# Minibinder mutations against a DUF1854 protein

The target is a DUF1854 domain-containing protein from Betaproteobacteria.

Target sequence: MQGYTISKNNNGTIKAEDAHGNIFDNIRITRAFPISDPENGFSIVDSDGHELVWFESISELTPYEQSLVRDTLSQIEFIPVIQQITGINTFSLPSLWDIQTDRGPTRLKLKSEQDIRRISDVALLITDADGIQYLMKNRKTIDKQSKKILDRFL

Starting binder: MTVEEVKEALEELKDQPPYIIEYLLDNISEEIKRSKEAKEQILKKAGEVYSKNPEQKRVLKRIKEILQ

Predicted starting complex, target first:
Amino acid sequence: MQGYTISKNNNGTIKAEDAHGNIFDNIRITRAFPISDPENGFSIVDSDGHELVWFESISELTPYEQSLVRDTLSQIEFIPVIQQITGINTFSLPSLWDIQTDRGPTRLKLKSEQDIRRISDVALLITDADGIQYLMKNRKTIDKQSKKILDRFL
Amino acid sequence: MTVEEVKEALEELKDQPPYIIEYLLDNISEEIKRSKEAKEQILKKAGEVYSKNPEQKRVLKRIKEILQ
Repeated sequence: MQGYTISKNNNGTIKAEDAHGNIFDNIRITRAFPISDPENGFSIVDSDGHELVWFESISELTPYEQSLVRDTLSQIEFIPVIQQITGINTFSLPSLWDIQTDRGPTRLKLKSEQDIRRISDVALLITDADGIQYLMKNRKTIDKQSKKILDRFL
Repeated sequence: MTVEEVKEALEELKDQPPYIIEYLLDNISEEIKRSKEAKEQILKKAGEVYSKNPEQKRVLKRIKEILQ
């Protein structure tokens, strides 16, 4: 990996070391296409946001480093996915939705219809009043209750 | 989605994590994929939006692959 190695610090953060022995603490790992091409295209980014190294395939890493990359990405890479809208306090904005997500139940406060963005014919990106983003993967396949609530704001 | 809606979505999603764009691209209609003019319009817009840094250029390359 271009002379870089990565490892985990005692406090759980990730560090990189280059071939000259320089240490970069608190690095981030990103994947270019985690859905369509999950094994290819990774970037290691320093704490200032600069890309330290790009590598084409996870196979370029040692088995230890591969496990570290997979574990790190599994925890932080994806935004929460809405599975169900279970309740609503009012159809007037601002509206408070009770939702089930892949991260558990929570409440979404919708302040404006413009905070619901269409990614495609079926996928939506919804930003709550606190700036937290949620993904609706396919609005056409959700349960009838969720669809009835959602359709009032589309 | 219409060609104009796809072009608008490309602009609106440029600051999102790159994987979000995959949800747009997975849902481009076959009618658009079969139209040379539609693909050219989408690729032109993508080139305007995704050209400033290496991450954006990788997204642009992926868009070109999907539309081929």

All structures and binding effects here are model predictions, so experiments might tell a different story.

## Step 1: L24P + R62M

Q: Binder Leu24 rests against target Ile119, while binder Arg62 touches target Phe33 and hydrogen-bonds to Ser36. What do proline and methionine do here?

A: Predicted binding is reduced, with no reliable pose. Proline may disrupt helix 2, and methionine cannot replace arginine's hydrogen bond. The starting binder remains the working design.

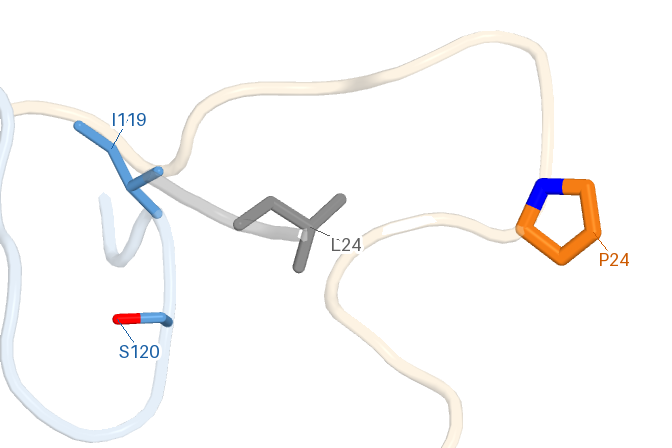
L24P overlaid on the earlier pose near target Ile119 and Ser120, with the old side chain gray, the new orange and target residues blue. These views use one predicted model apiece and draw its polar contacts as dashes; a bond that most other predictions lack is treated as absent in the text.

## Step 2: L43I

Q: Binder Leu43, in helix 4, makes no lasting target contact. Does isoleucine matter?

A: Predicted binding is essentially unchanged. Binder Glu12 gains a backbone hydrogen bond with target Arg117, but Ile43 stays off the interface, probably explaining the tolerance. The mutation is not kept.

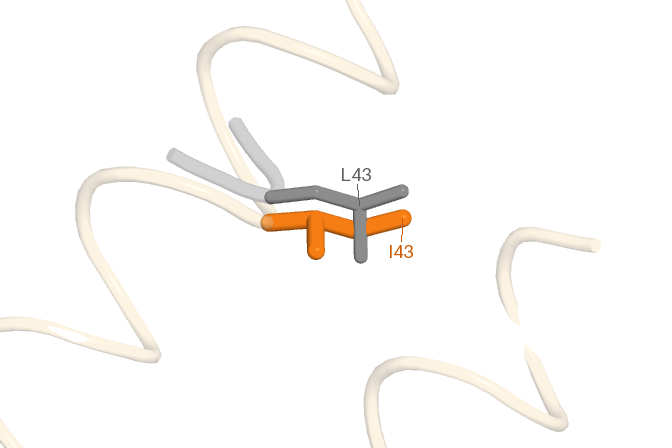
L43I, with no target residue close enough to draw.

## Step 3: E22F

Q: Binder Glu22, in helix 2, hydrogen-bonds to the side chain and backbone of target Ser36. How does phenylalanine fare?

A: It comes out behind in the prediction, without a dependable pose, and is dropped. The ring cannot make those hydrogen bonds, which likely help anchor the helix.

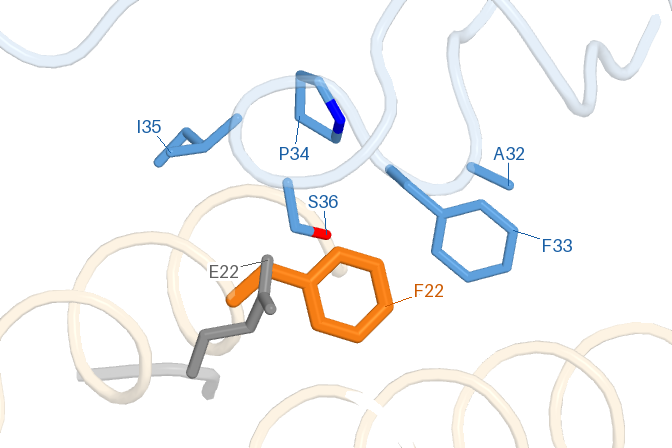
E22F near target Phe33, Ile35 and Ser36.

## Step 4: P54A + R58K

Q: In helix 5, binder Pro54 has no steady contact, while Arg58 touches target Trp54 and forms a salt bridge with Glu51. What follows from alanine and lysine?

A: Predicted binding is improved, making this the working design. Binder Ala54 meets target Trp54, and binder Lys58 lies against target Phe33 and Trp54, pairing with Asp37. Helix 2 gains contacts with target Ala32 and Phe33 but loses some with Ile35 and Ser120. Better coverage of the aromatic residues may help, though neither mutation can be credited alone.

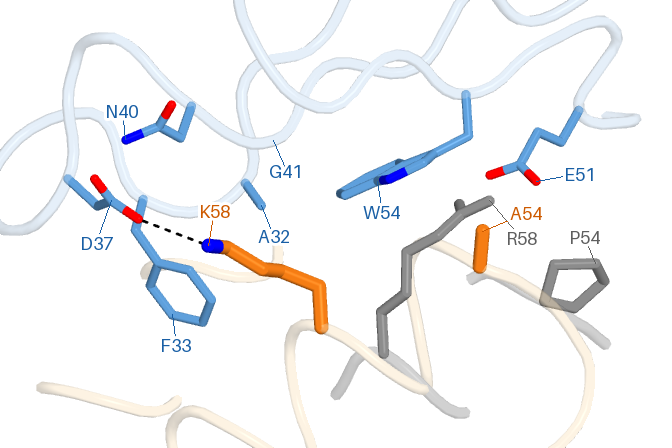
P54A + R58K near target Phe33, Asp37, Glu51 and Trp54.

## Step 5: E22P + L24V

Q: Binder Glu22 touches target Phe33 and bonds to Ser36, and binder Leu24 contacts target Ile119. What about proline and valine?

A: The predicted effect is strongly negative, with no trustworthy pose, so both are discarded. Proline removes the hydrogen-bonding side chain, and both replacements may weaken helix 2.

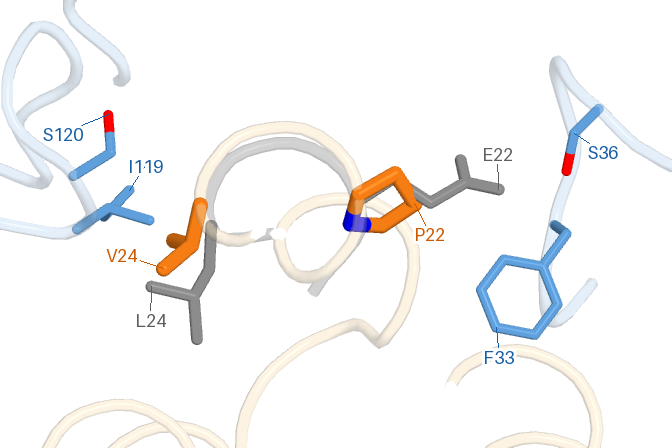
E22P + L24V overlaid on the earlier pose near target Ser36 and Ile119.

## Step 6: E55F

Q: Binder Glu55, in helix 5, hydrogen-bonds to target Thr30 and touches Trp54. What does phenylalanine bring?

A: Predicted binding is about the same, and the working design stands. Phe55 contacts target Arg31, Ala32, Ser43 and Trp54, with a backbone hydrogen bond to Glu51. Losing the Thr30 bond, along with binder Tyr19's backbone bond to target Ala32, may offset this packing.

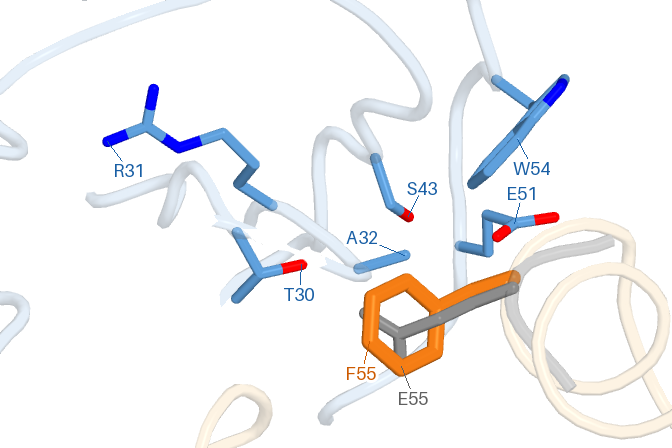
E55F near target Thr30, Arg31, Ser43 and Trp54.

## Step 7: M1Y

Q: Binder Met1 touches target Ser120 and makes a backbone hydrogen bond with Asp121. How does tyrosine compare?

A: It falls far behind in the prediction, leaves the pose uncertain and is dropped. A rigid ring may fit this target loop less well than flexible methionine.

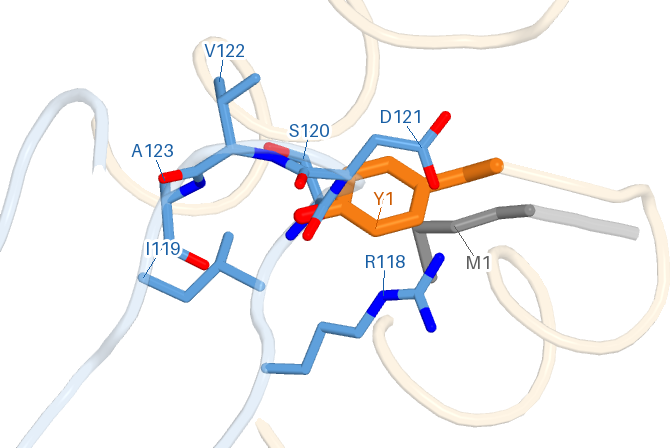
M1Y overlaid on the earlier pose near target Ser120 and Asp121.

## Step 8: I20L + K58F

Q: Binder Ile20, in helix 2, touches target Ile79. Binder Lys58 contacts target Phe33 and Trp54 and pairs with Asp37. What do leucine and phenylalanine change?

A: The pair is predicted to be helpful and enters the working design. Leu20 reaches target Ile79, Ile119, Leu125 and Leu135, while Phe58 spreads over Ala32, Phe33, Asn40, Gly41, Trp54 and Glu56. Broader nonpolar packing plausibly outweighs the lost salt bridge, though each mutation's share is unknown. Binder Glu55 now sits near the like-charged target Glu51.

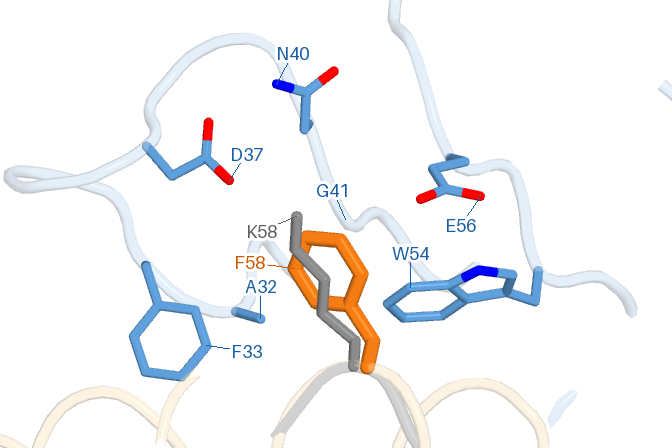
K58F near target Phe33, Gly41 and Trp54.

## Step 9: E22H + Y23V

Q: Binder Glu22 bonds to target Ser36, and binder Tyr23 lies against target Ala123, Leu135 and Lys137. How do histidine and valine fare?

A: Predicted binding is sharply reduced, no clear pose emerges, and neither is kept. Histidine may miss glutamate's bonding geometry, and valine covers less surface than tyrosine.

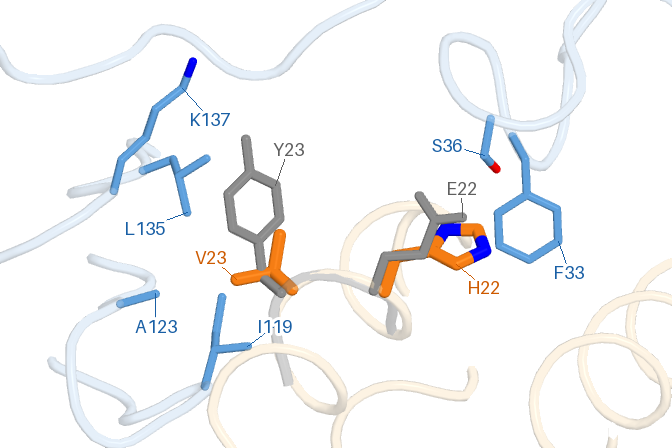
E22H + Y23V overlaid on the earlier pose near target Ser36, Leu135 and Lys137.

## Step 10: Q16S + Y23W

Q: Binder Gln16, in a loop, touches target Leu125 and hydrogen-bonds to Gln133, while binder Tyr23 contacts target Ala123, Leu135 and Lys137. What about serine and tryptophan?

A: The pair is predicted to be very harmful, gives no reliable pose and is set aside. Serine may be too short to reach target Gln133, or tryptophan too bulky for its site.

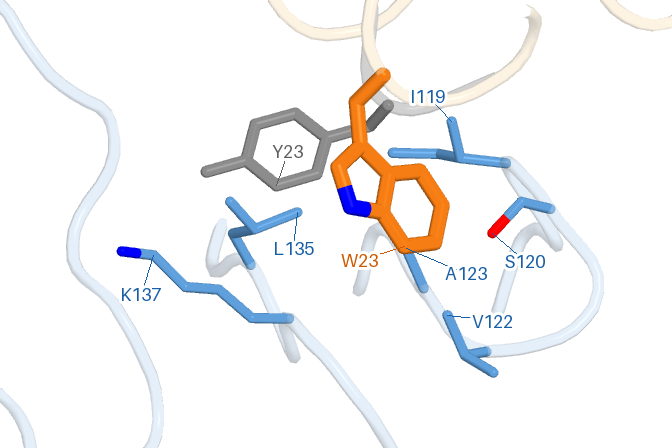
Y23W overlaid on the earlier pose near target Ala123, Leu135 and Lys137.

## Step 11: F58K + V59I

Q: Binder Phe58 covers the target patch around Phe33 and Trp54, and binder Val59 also touches that Phe33. What do lysine and isoleucine do?

A: The predicted effect is negative, so both are dropped. Lys58 regains the salt bridge to target Asp37 but loses Ala32, Asn40, Gly41 and Glu56. Since Ile59 still touches target Phe33, the missing ring is the likelier cause.

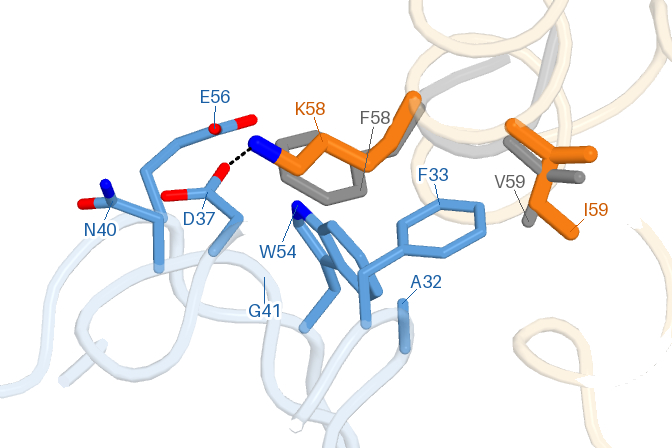
F58K + V59I near target Phe33, Asp37 and Trp54.

## Step 12: Y23I + F58E

Q: Binder Tyr23 contacts target Ala123, Leu135 and Lys137, and binder Phe58 covers the target's Phe33 and Trp54 patch. What happens with isoleucine and glutamate?

A: This variant comes out far behind in the prediction and is not kept. Ile23 touches only target Ile119, while Glu58 retains Trp54 but brings negative charge near target Glu56. Lost packing and repulsion probably outweigh new backbone bonds to target Glu51.

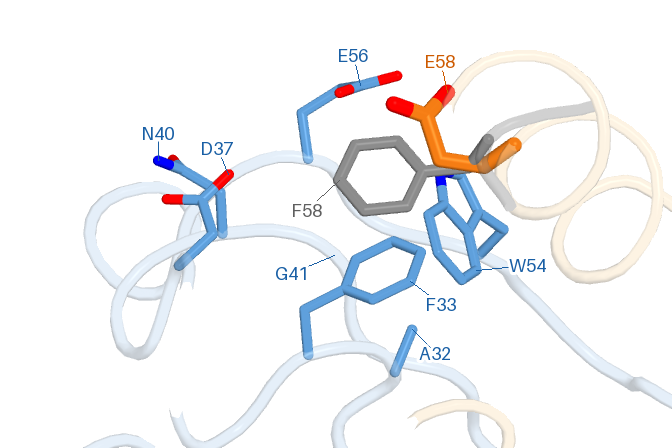
F58E near target Phe33, Trp54 and Glu56.

## Step 13: P18E + A54N

Q: Binder Pro18, early in helix 2, touches target Ala32 and Phe33, and binder Ala54 meets target Trp54. How do glutamate and asparagine compare?

A: Predicted binding is greatly reduced, the pose is unresolved, and the working design stands. Both put polar groups against nonpolar surfaces, so either could be responsible.

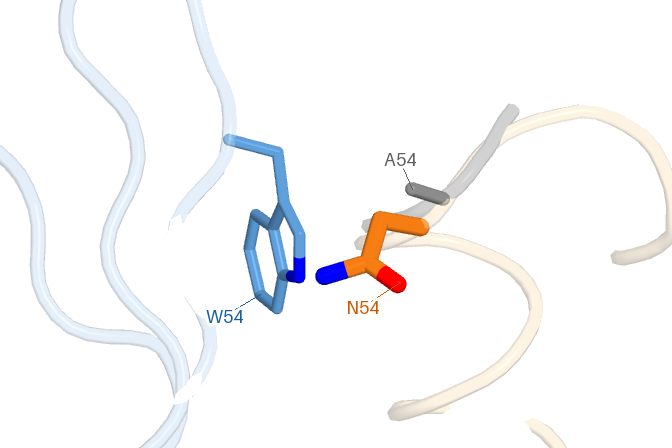
A54N overlaid on the earlier pose near target Trp54.

## Step 14: M1F + N27A

Q: Binder Met1 contacts target Ser120 and Asp121, while binder Asn27, in helix 2, only grazes that loop. What follows from phenylalanine and alanine?

A: The predicted effect is strongly negative, with no dependable pose, and both are discarded. As with M1Y, a ring at position 1 may fit poorly, although N27A could contribute.

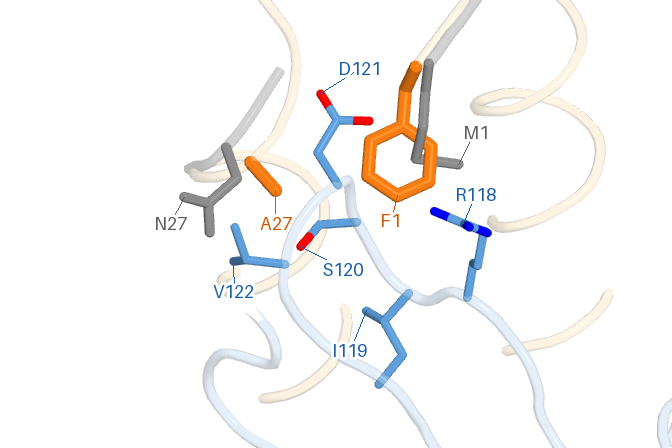
M1F + N27A overlaid on the earlier pose near target Ser120, Asp121 and Val122.

## Step 15: E55F

Q: Binder Glu55 now touches target Trp54 and sits near Glu51. What does phenylalanine do in this setting?

A: Predicted binding is greatly improved, and this becomes the working design. Phe55 contacts target Thr30, Arg31, Ala32, Ser43 and Trp54, with a backbone hydrogen bond to Glu51. Binder Glu22 also gains a bond to target Ile35's backbone, while binder Tyr19 loses its bond to target Ala32. Unlike in step 6, the mutation removes a likely repulsion without sacrificing a Thr30 hydrogen bond, which may explain the difference.

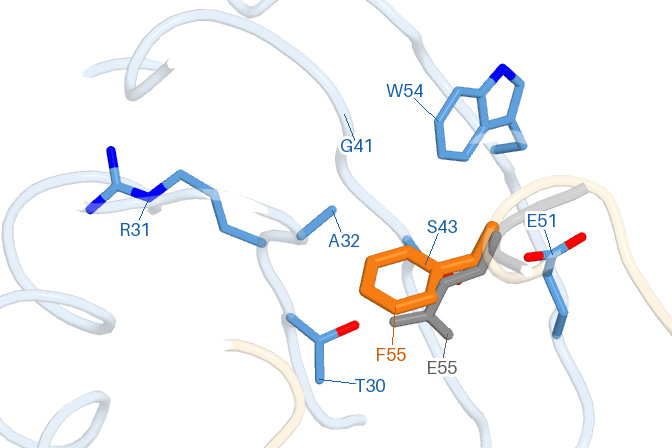
E55F near target Thr30, Arg31, Glu51 and Trp54.

## Step 16: E5L

Q: Binder Glu5, in helix 1, forms a salt bridge with target Arg118. What does leucine change?

A: It is predicted to be roughly harmless but is not adopted. Leu5 lies against target Arg118 and Asp121, and binder Ala9 reaches target Ile119. This packing may balance losing the salt bridge and binder Met1's backbone bond.

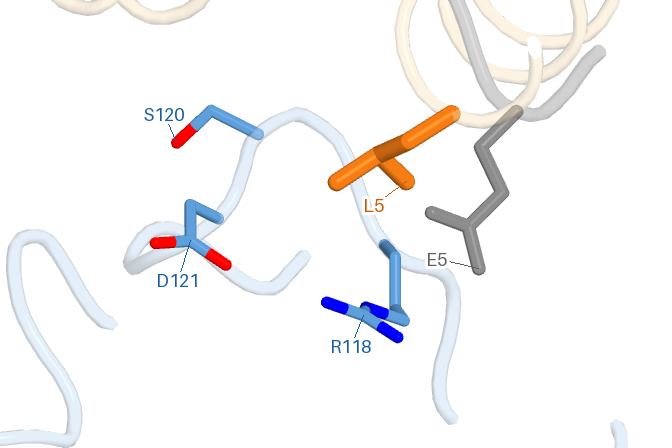
E5L near target Arg118 and Asp121.

## Step 17: Y23F + F58M

Q: Binder Tyr23 now contacts target Ile35, Leu135 and Lys137, and binder Phe58 still covers the target's Phe33 and Trp54 patch. How do phenylalanine and methionine fare?

A: Predicted binding is much reduced, so neither is kept. Phe23 retains its partners, but Met58 touches only target Gly41 and Trp54, and binder Phe55 loses target Trp54. The lost ring at 58 is the likelier cause, though tyrosine's hydroxyl may also matter.

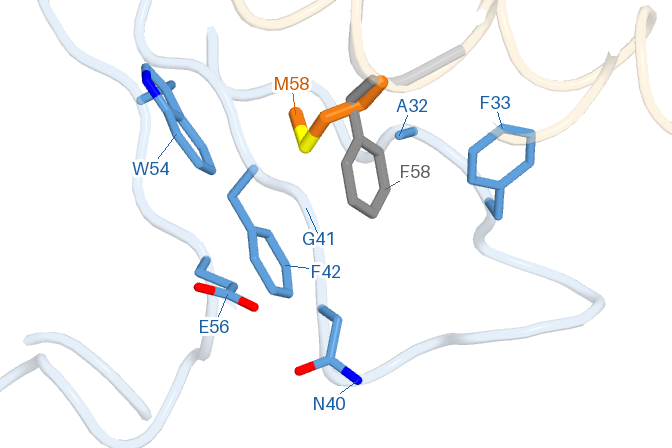
F58M near target Phe33, Gly41 and Trp54.

## The final design

The best design comes from step 15 and carries I20L + P54A + E55F + R58F relative to the start. Its predicted binding is much improved, with a confidently modelled interface.

Final binder: MTVEEVKEALEELKDQPPYLIEYLLDNISEEIKRSKEAKEQILKKAGEVYSKNAFQKFVLKRIKEILQ

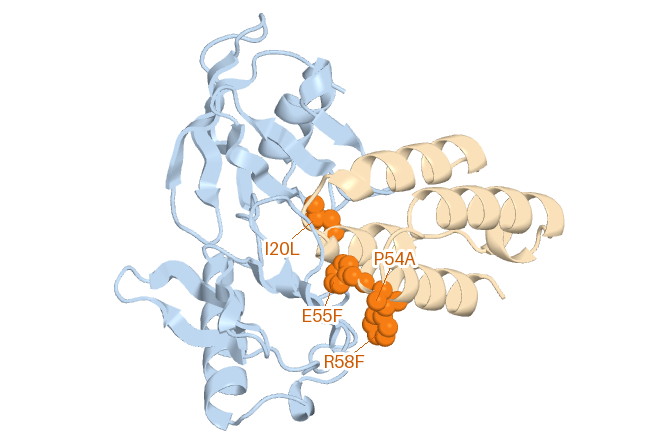
The final complex, with the target pale blue, the binder pale orange and side chains that differ from the start as orange spheres.

## What this target wants

The predictions favor nonpolar packing on two target patches. Around target Ala32, Phe33 and Trp54, they favor phenylalanines at binder positions 55 and 58, alongside a small Ala54. Around target Ile119, Leu125 and Leu135, the favored design places binder Leu13, Leu20 and Tyr23.

Polar contacts complete the modelled interface: binder Glu22 and Arg62 bond to target Ser36, binder Gln16 to target Gln133, and binder Glu12 to target Arg117. Binder position 5 tolerates glutamate or leucine.

The predictions disfavor rings at binder position 1 and phenylalanine at 22. They also argue against acidic side chains near target Glu51 or Glu56, new prolines within helix 2, and replacing binder Tyr23 or Phe58, although much of that evidence comes from paired mutations.